Scientist: The surface this minibinder covers on endoribonuclease YbeY, from the Parcubacteria group, is a helical face with neighbouring strands and loops.

The target sequence is: MLLSIKHIVKKFPQAVRKKLPGEIAVVAVSEKESQALNRVYRKKNKAANVLSFWYSKEYGEIIVCPSLIRLHARAEGHTYQYQMTWMILHGTIHLSGLHHETSAGIARRIETLEQKILDSIFPHVPKDHYRP

The starting binder, 67 residues long, is: MREVTMVDLIRWYLKGGADEEFEELIERLRKDPRKRREALERLERILREQGEPTPEEAKRVLEEVLA

A model of the two together, with the target as the first chain:
Amino acid sequence: MLLSIKHIVKKFPQAVRKKLPGEIAVVAVSEKESQALNRVYRKKNKAANVLSFWYSKEYGEIIVCPSLIRLHARAEGHTYQYQMTWMILHGTIHLSGLHHETSAGIARRIETLEQKILDSIFPHVPKDHYRP
Amino acid sequence: MREVTMVDLIRWYLKGGADEEFEELIERLRKDPRKRREALERLERILREQGEPTPEEAKRVLEEVLA
């Protein structure tokens, strides 16, 4: 059972939440659609697990590719629910613009924040697993 | 009433055969947030009043907005 985007957003600190669009949609796409989106918008000719589109202060989207996410979940030894939640968290951070800050410490802060939220949602996943 | 988004543009583009001119229009729209909002709003109006546009109709809206 997947948490709603509203529930996931509430897990973030207020400093991050205030930078997010007022409404966020999570939209599932096929691998072909993900590849087309990535090619047209990022000039990369491959499907992506997650993409984020900021439209305005009122609206943004997190685009997920469930088939690719399921494949990665299997490869990483994660449940589909865990992997999808992680991708939505990642997309949420992208919508907040946090990744645009230029500090080398920002990447570490982002990874720590993602893992902290994942741990709170999935307390039974071993923390010393060889991948995030 | 549902919103029209960049995903809808990609879906129409693909349904229309992945036309290179359509792809270029979407790229130009990406670079211009004001024109993007106008195009999406026009397509929302069409969807509300006439039903889902054909790929050709969607492409024409982008051409008109970007003209």
């Amino acid at each position: 059972m997947l948490l709603s985007i509203k529930h996931i957003v509430k897990k973030f600190p207020q400093a991050v939440r205030k930078k997010l669009p007022g409404e966020i949609a999570v939209v599932a796409v096929s691998e072909k659609e993900s590849q087309a989106l990535n090619r047209v918008y990022r000039k990369k000719n491959k499907a992506a697990n997650v993409l984020s589109f900021w439209y305005s202060k009122e609206y943004g989207e997190i685009i997920v590719c469930p088939s690719l996410i399921r494949l990665h979940a299997r490869a990483e030894g994660h449940t589909y629910q865990y992997q999808m939640t992680w991708m939505i968290l990642h997309g949420t951070i992208h919508l907040s613009g946090l990744h645009h800050e230029t500090s080398a410490g920002i990447a570490r802060r982002i990874e720590t924040l993602e893992q902290k939220i994942l741990d709170s949602i999935f307390p039974h996943v071993p923390k010393d697993h060889y991948r995030p | 009433m549902r919103e029209v988004t960049m995903v809808d543009l990609i879906r129409w583009y693909l349904k229309g055969g992945a036309d290179e001119e359509f792809e270029e229009l979407i790229e130009r729209l990406r670079k211009d947030p004001r024109k993007r909002r106008e195009a999406l709003e026009r397509l929302e109006r069409i969807l509300r009043e006439q039903g889902e546009p054909t790929p050709e109709e969607a492409k024409r809206v982008l051409e008109e907005v970007l003209a």

Colleague: All the structures and binding outcomes here are computed, not measured. In the starting model, the binder's first helix lies across the target's helical face and strands, while its second runs past target R39, V40, Y41 and K43. Each variant is built on the best design so far and compared with it.

Scientist: Before I order a binder with I to F at position 10, L to E at position 14 and R to F at position 30, do they hurt binding?

Colleague: Yes, predicted binding suffers badly. In the first helix, binder I10 rests on target A36 and L37, and binder L14 on target K32, E33 and A36. In the second, binder R30 meets target Y41. The variant cannot be placed reliably, so its contacts are unknown and no single mutation takes the blame.

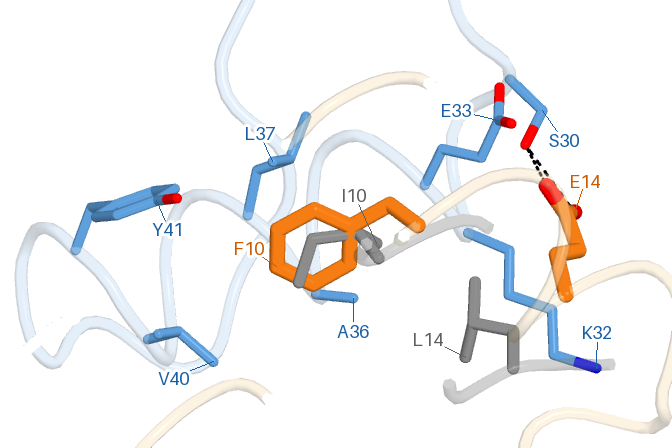
I to F at position 10 and L to E at position 14, old side chains gray and new orange, with target residues including K32, E33, A36 and L37 in blue. These views use one predicted model apiece and draw its polar contacts as dashes; only those that persist from model to model count as bonds in the text.

Scientist: Suppose only L to A at position 14 is introduced. What happens?

Colleague: Binding is predicted to weaken. No dependable pose emerges, but alanine is presumably too short to replace leucine's cover over target A36 and the carbon stems of K32 and E33.

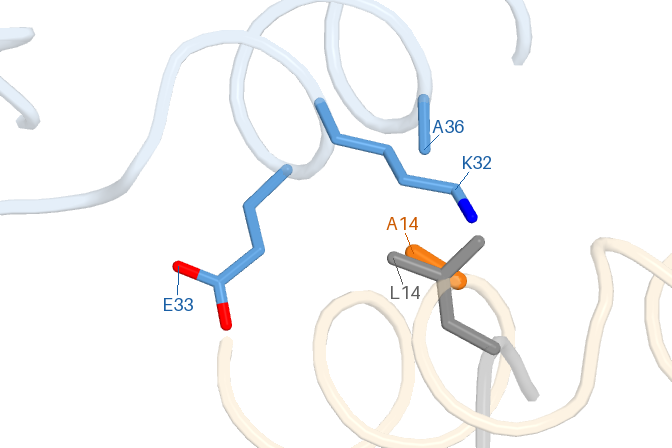
L to A at position 14, with target K32, E33 and A36.

Scientist: Is I to V at position 26 predicted to improve on the best design so far?

Colleague: No, it is a step backward. Binder I26, in the second helix, sits against target V40. Valine is one carbon smaller and may not reach as well, though the variant's placement is too uncertain to confirm that.

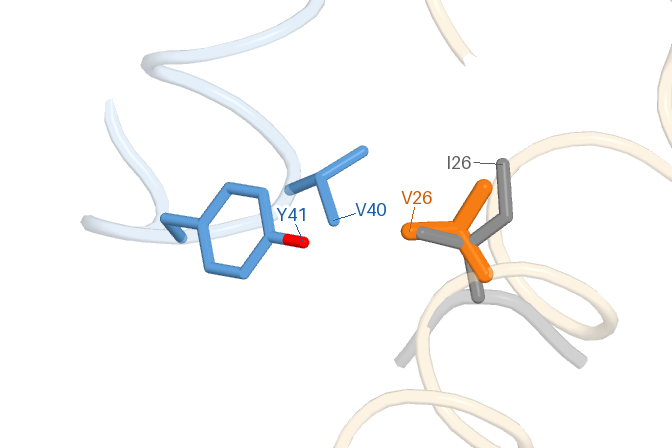
I to V at position 26, with target V40 and Y41.

Scientist: After R to W at position 30, does binding go down?

Colleague: No, predicted binding goes up sharply. Arginine lies against target Y41, whereas tryptophan reaches both Y41 and F53, and binder M6 gains a backbone hydrogen bond to target Y41. The broad ring probably suits this aromatic patch. W30 is carried forward.

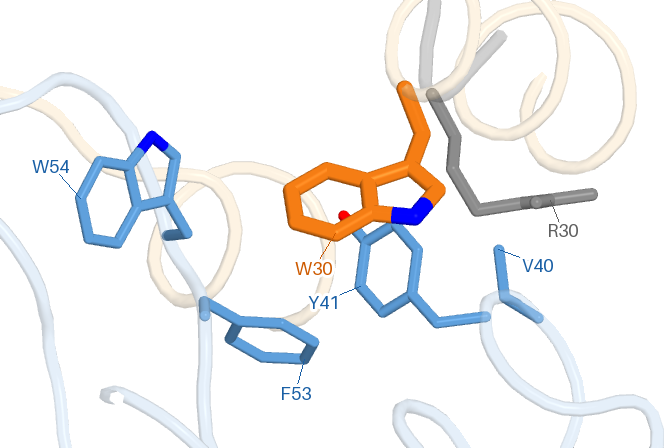
R to W at position 30, with target V40, Y41, F53 and W54.

Scientist: Is a variant with I to V at position 10, R to V at position 11 and I to V at position 26 a stronger binder?

Colleague: No, it is predicted to be far weaker. The isoleucines together cover target A36, L37, V40 and Y41, while binder R11 forms a salt bridge with target E33 and a hydrogen bond to the backbone of target A28. Valine offers less bulk and no charge, but there is no trustworthy pose, and the effects cannot be separated.

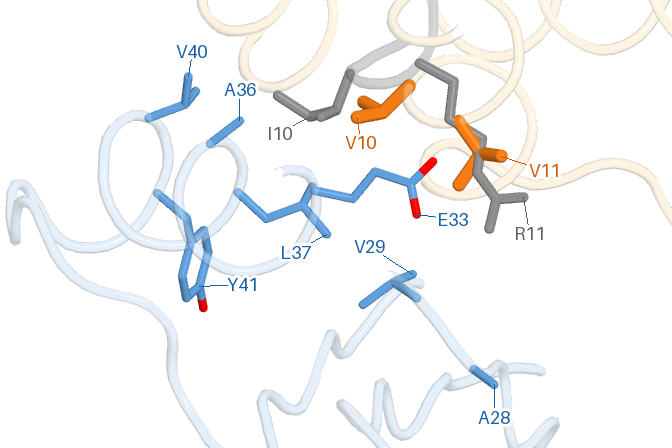
I to V at position 10 and R to V at position 11, with target residues including A28, E33 and L37.

Scientist: Before E to W at position 27 goes on the order sheet, does it hurt?

Colleague: No, it is essentially neutral in the prediction. This second-helix glutamate gives up its salt bridge to target K43, and tryptophan leans on that lysine instead. Binder Y13 also loses its hydrogen bond to target R39. The new packing may offset the losses, or those bonds may matter little. E27 stays.

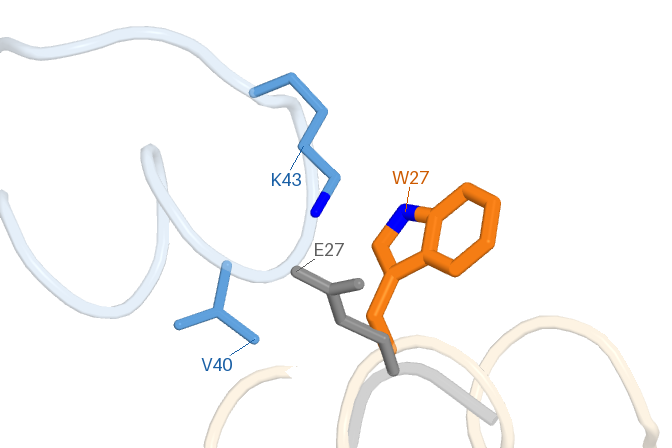
E to W at position 27, with target V40 and K43.

Scientist: Suppose the binder has T to V at position 5. What becomes of binding?

Colleague: It is expected to weaken greatly. Binder T5, in the loop just before the first helix, touches target E61. Valine adds target Y55, but binder M6 loses its packing and hydrogen bond with target Y41, and binder V7 leaves target L37. Since valine is about threonine's size, the missing hydroxyl may be what matters, perhaps for settling the start of the helix.

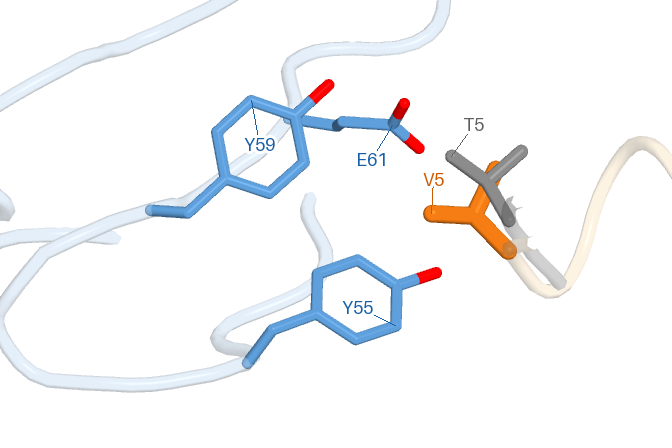
T to V at position 5, with target Y55, Y59 and E61.

Scientist: Is T to R at position 5 a predicted improvement?

Colleague: No, a large step backward. Arginine adds target Y55 and Y59 and a salt bridge with target E61, which looks favorable, so its own contacts don't explain the result. As with valine, binder M6 loses its backbone hydrogen bond to target Y41, hinting that threonine helps position its neighbours.

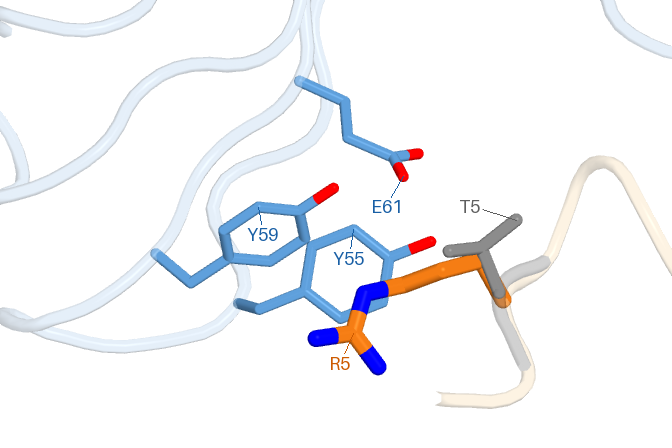
T to R at position 5, with target Y55, Y59 and E61.

Scientist: Does binding drop after E to A at position 27?

Colleague: No, predicted binding stays level. Alanine only grazes target V40 and K43, so glutamate's salt bridge to that lysine appears dispensable. The mutation is not kept.

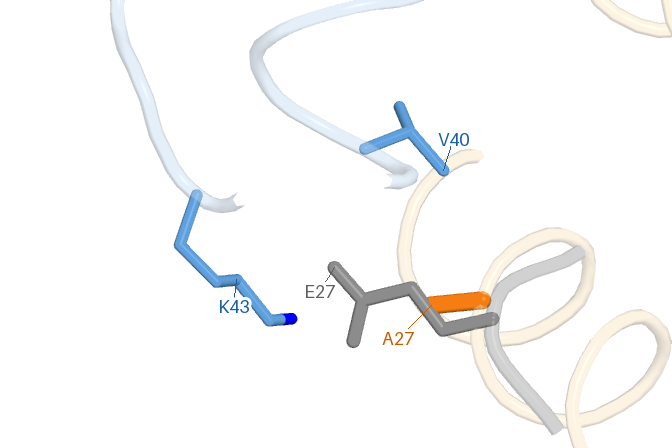
E to A at position 27, with target V40 and K43.

Scientist: Does E to R at position 3 make a stronger binder?

Colleague: Yes, much stronger, as modelled. The glutamate in this binder loop only brushes target Y59, and in the starting model it sits near the like-charged target E23. Arginine lies against that tyrosine and forms a salt bridge with target E23, so matching the charge plausibly drives the gain. Other contacts shift too: binder M6, for example, trades target Y41 for F53. R3 is carried forward with W30.

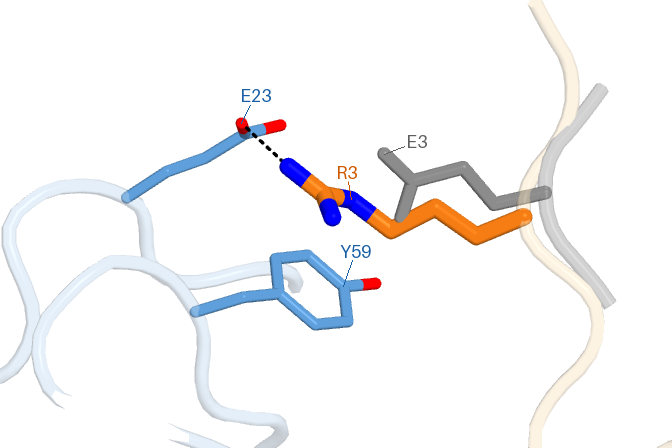
E to R at position 3, with target E23 and Y59.

Scientist: Before I order R to L at position 3, E to D at position 23 and K to D at position 31 together, do they hurt?

Colleague: Yes, predicted binding suffers. Leucine keeps target Y59 but loses the bridge to target E23. In the binder's second helix, D23 still pairs with target R39 but loses glutamate's packing on target R39 and V40. Binder D31 removes a positive charge near target K43, yet hardly reaches it. The lost bridge may contribute, but this variant doesn't isolate it.

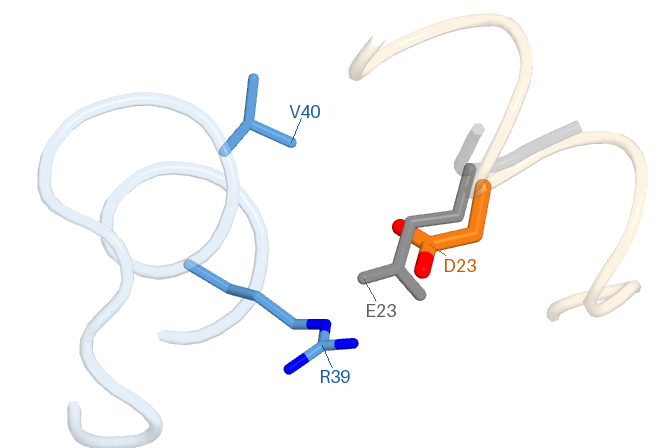
E to D at position 23, with target R39 and V40.

Scientist: Suppose T to I at position 5, W to M at position 30 and R to F at position 36 come in together. What then?

Colleague: Binding is predicted to weaken severely. Binder I5 keeps target Y55 and E61 but has no hydroxyl. Binder M30 touches target V40 and Y41, losing tryptophan's reach to F53. Position 36, in the binder's third helix, only skims the target either way. The first two mutations are both plausible culprits.

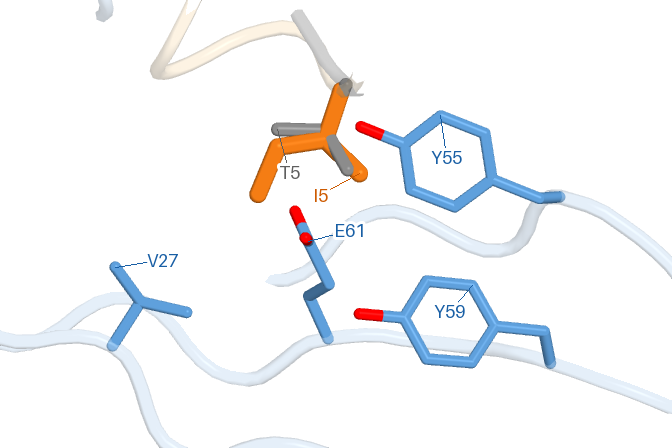
T to I at position 5, with target V27, Y55, Y59 and E61.

Scientist: Is I to V at position 10, on its own, predicted to beat the best design so far?

Colleague: No, they are roughly equal. Isoleucine touches target A36, L37 and V40, while valine keeps only L37. A smaller branched side chain seems sufficient here, but with no gain, the best design so far is unchanged.

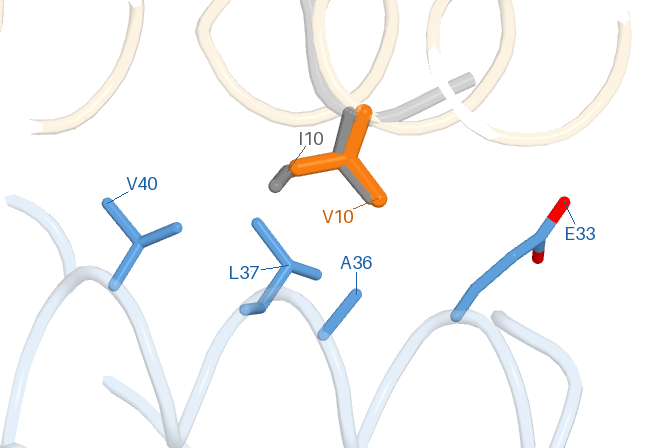
I to V at position 10, with target E33, A36, L37 and V40.

Scientist: And after I to F at position 10, does binding go down?

Colleague: Yes, predicted binding falls steeply. Phenylalanine touches the same target residues as isoleucine, but binder I26 loses target V40, and binder E23 no longer packs against target R39. The ring may be too bulky, pushing the second helix off the surface.

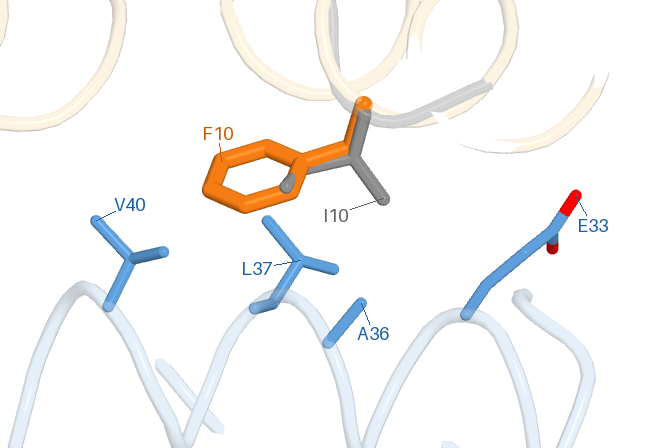
I to F at position 10, with target E33, A36, L37 and V40.

Scientist: Is the variant with R to Q at position 36 stronger?

Colleague: No, it is expected to bind about as well. Arginine just brushes target W54, and glutamine just brushes target Y55, so this position probably lies too far out to matter much. The best design so far stands.

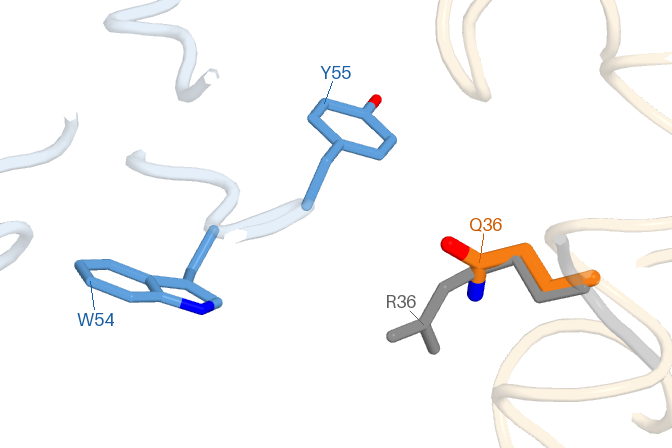
R to Q at position 36, with target W54 and Y55.

Scientist: Before I put R to P at position 3 on the order sheet, does it cost anything?

Colleague: Yes, computed binding suffers. Proline still meets target Y59 but cannot pair with target E23. Packing elsewhere is both gained and lost, and proline may constrain the loop, but the result fits the idea that the positive charge is valuable.

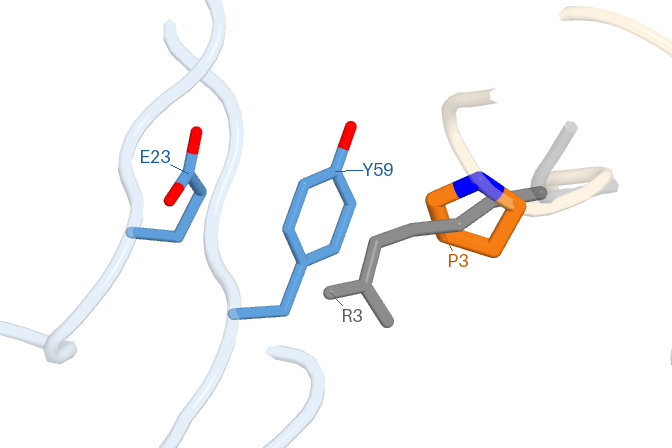
R to P at position 3, with target E23 and Y59.

Scientist: Suppose the mutation is E to R at position 27. What happens?

Colleague: Little change is predicted. Arginine loses the bridge to target K43, stays against target V40 and adds a hydrogen bond to its backbone. With tryptophan and alanine also neutral, this position looks tolerant. E27 stays.

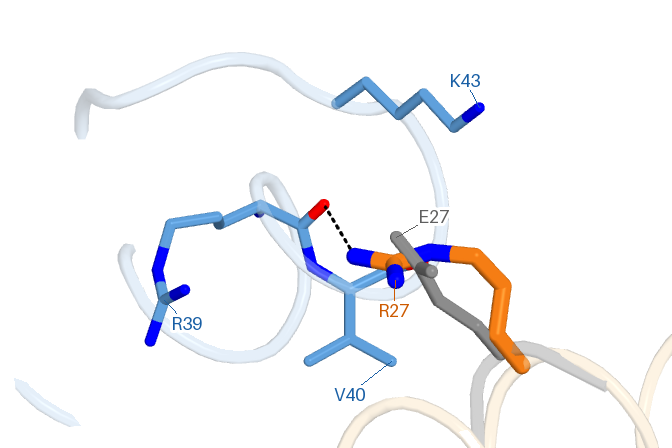
E to R at position 27, with target R39, V40 and K43.

Scientist: Is the combination of M to I at position 6, I to L at position 10 and E to Q at position 23 a predicted improvement?

Colleague: No, a long step backward. Binder I6 keeps the backbone hydrogen bond to target Y55, but its packing moves from target F53 and Y55 to L37 and F53. Binder L10 swaps target V40 for E33. Uncharged binder Q23 loses the salt bridge to target R39, and binder Y13 loses its hydrogen bond there too. Altered shape and lost charge could both contribute.

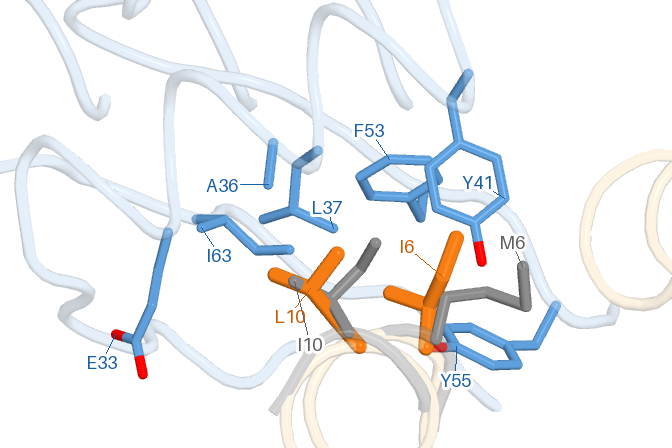
M to I at position 6 and I to L at position 10, with target residues including L37, F53 and Y55.

Scientist: After I to V at position 10, K to E at position 31 and R to Q at position 36, does binding go down?

Colleague: No, predicted binding goes up, and all three are kept. Binder K31 puts a like charge beside target K43, whereas E31 forms a salt bridge with it, taking over from binder E27. Binder V10 retains target L37, and binder Q36 remains peripheral. Those two mutations are neutral individually, which makes the charge reversal a plausible explanation, but no variant isolates it, so the gain belongs to the combination.

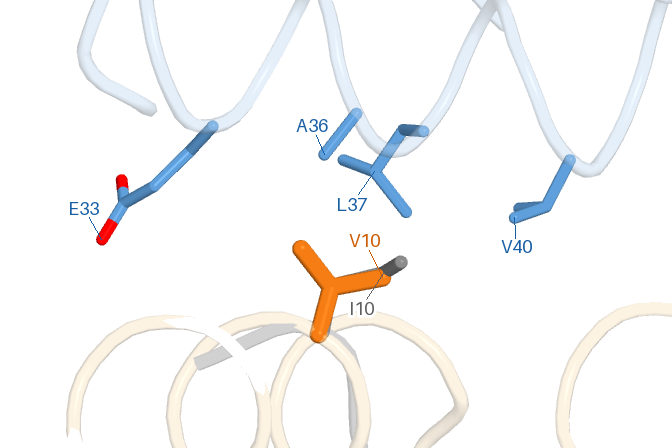
I to V at position 10, with target E33, A36, L37 and V40.

Scientist: Which design is best overall?

Colleague: That one, with R3, V10, W30, E31 and Q36. It is predicted to bind far better than the start, and its interface is modelled with confidence.

Its sequence is: MRRVTMVDLVRWYLKGGADEEFEELIERLWEDPRKQREALERLERILREQGEPTPEEAKRVLEEVLA

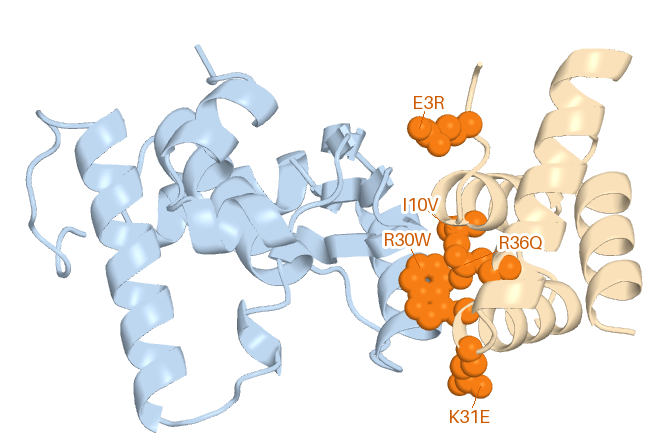
The whole final complex, target pale blue and binder pale orange, with side chains that differ from the start as orange spheres.

Scientist: So what does this target want from a binder?

Colleague: Most clearly, the predictions favor a large aromatic at binder position 30, against target Y41 and F53, and a positive side chain at position 3, beside target E23. They favor threonine at position 5, and aliphatic cover for the target's helical face: leucine at 14, isoleucine at 26, and isoleucine or valine at 10.

The best model also has binder M6 against target Y55, and pairs binder R11, E23 and E31 with target E33, R39 and K43 respectively, though those positions change only in combinations. Binder positions 27 and 36 tolerate the individual substitutions tried. The predictions argue against a bulky ring at 10, shorter side chains at 14 or 26, losing the positive charge at 3, and replacing T5, even with a residue that touches more of the target.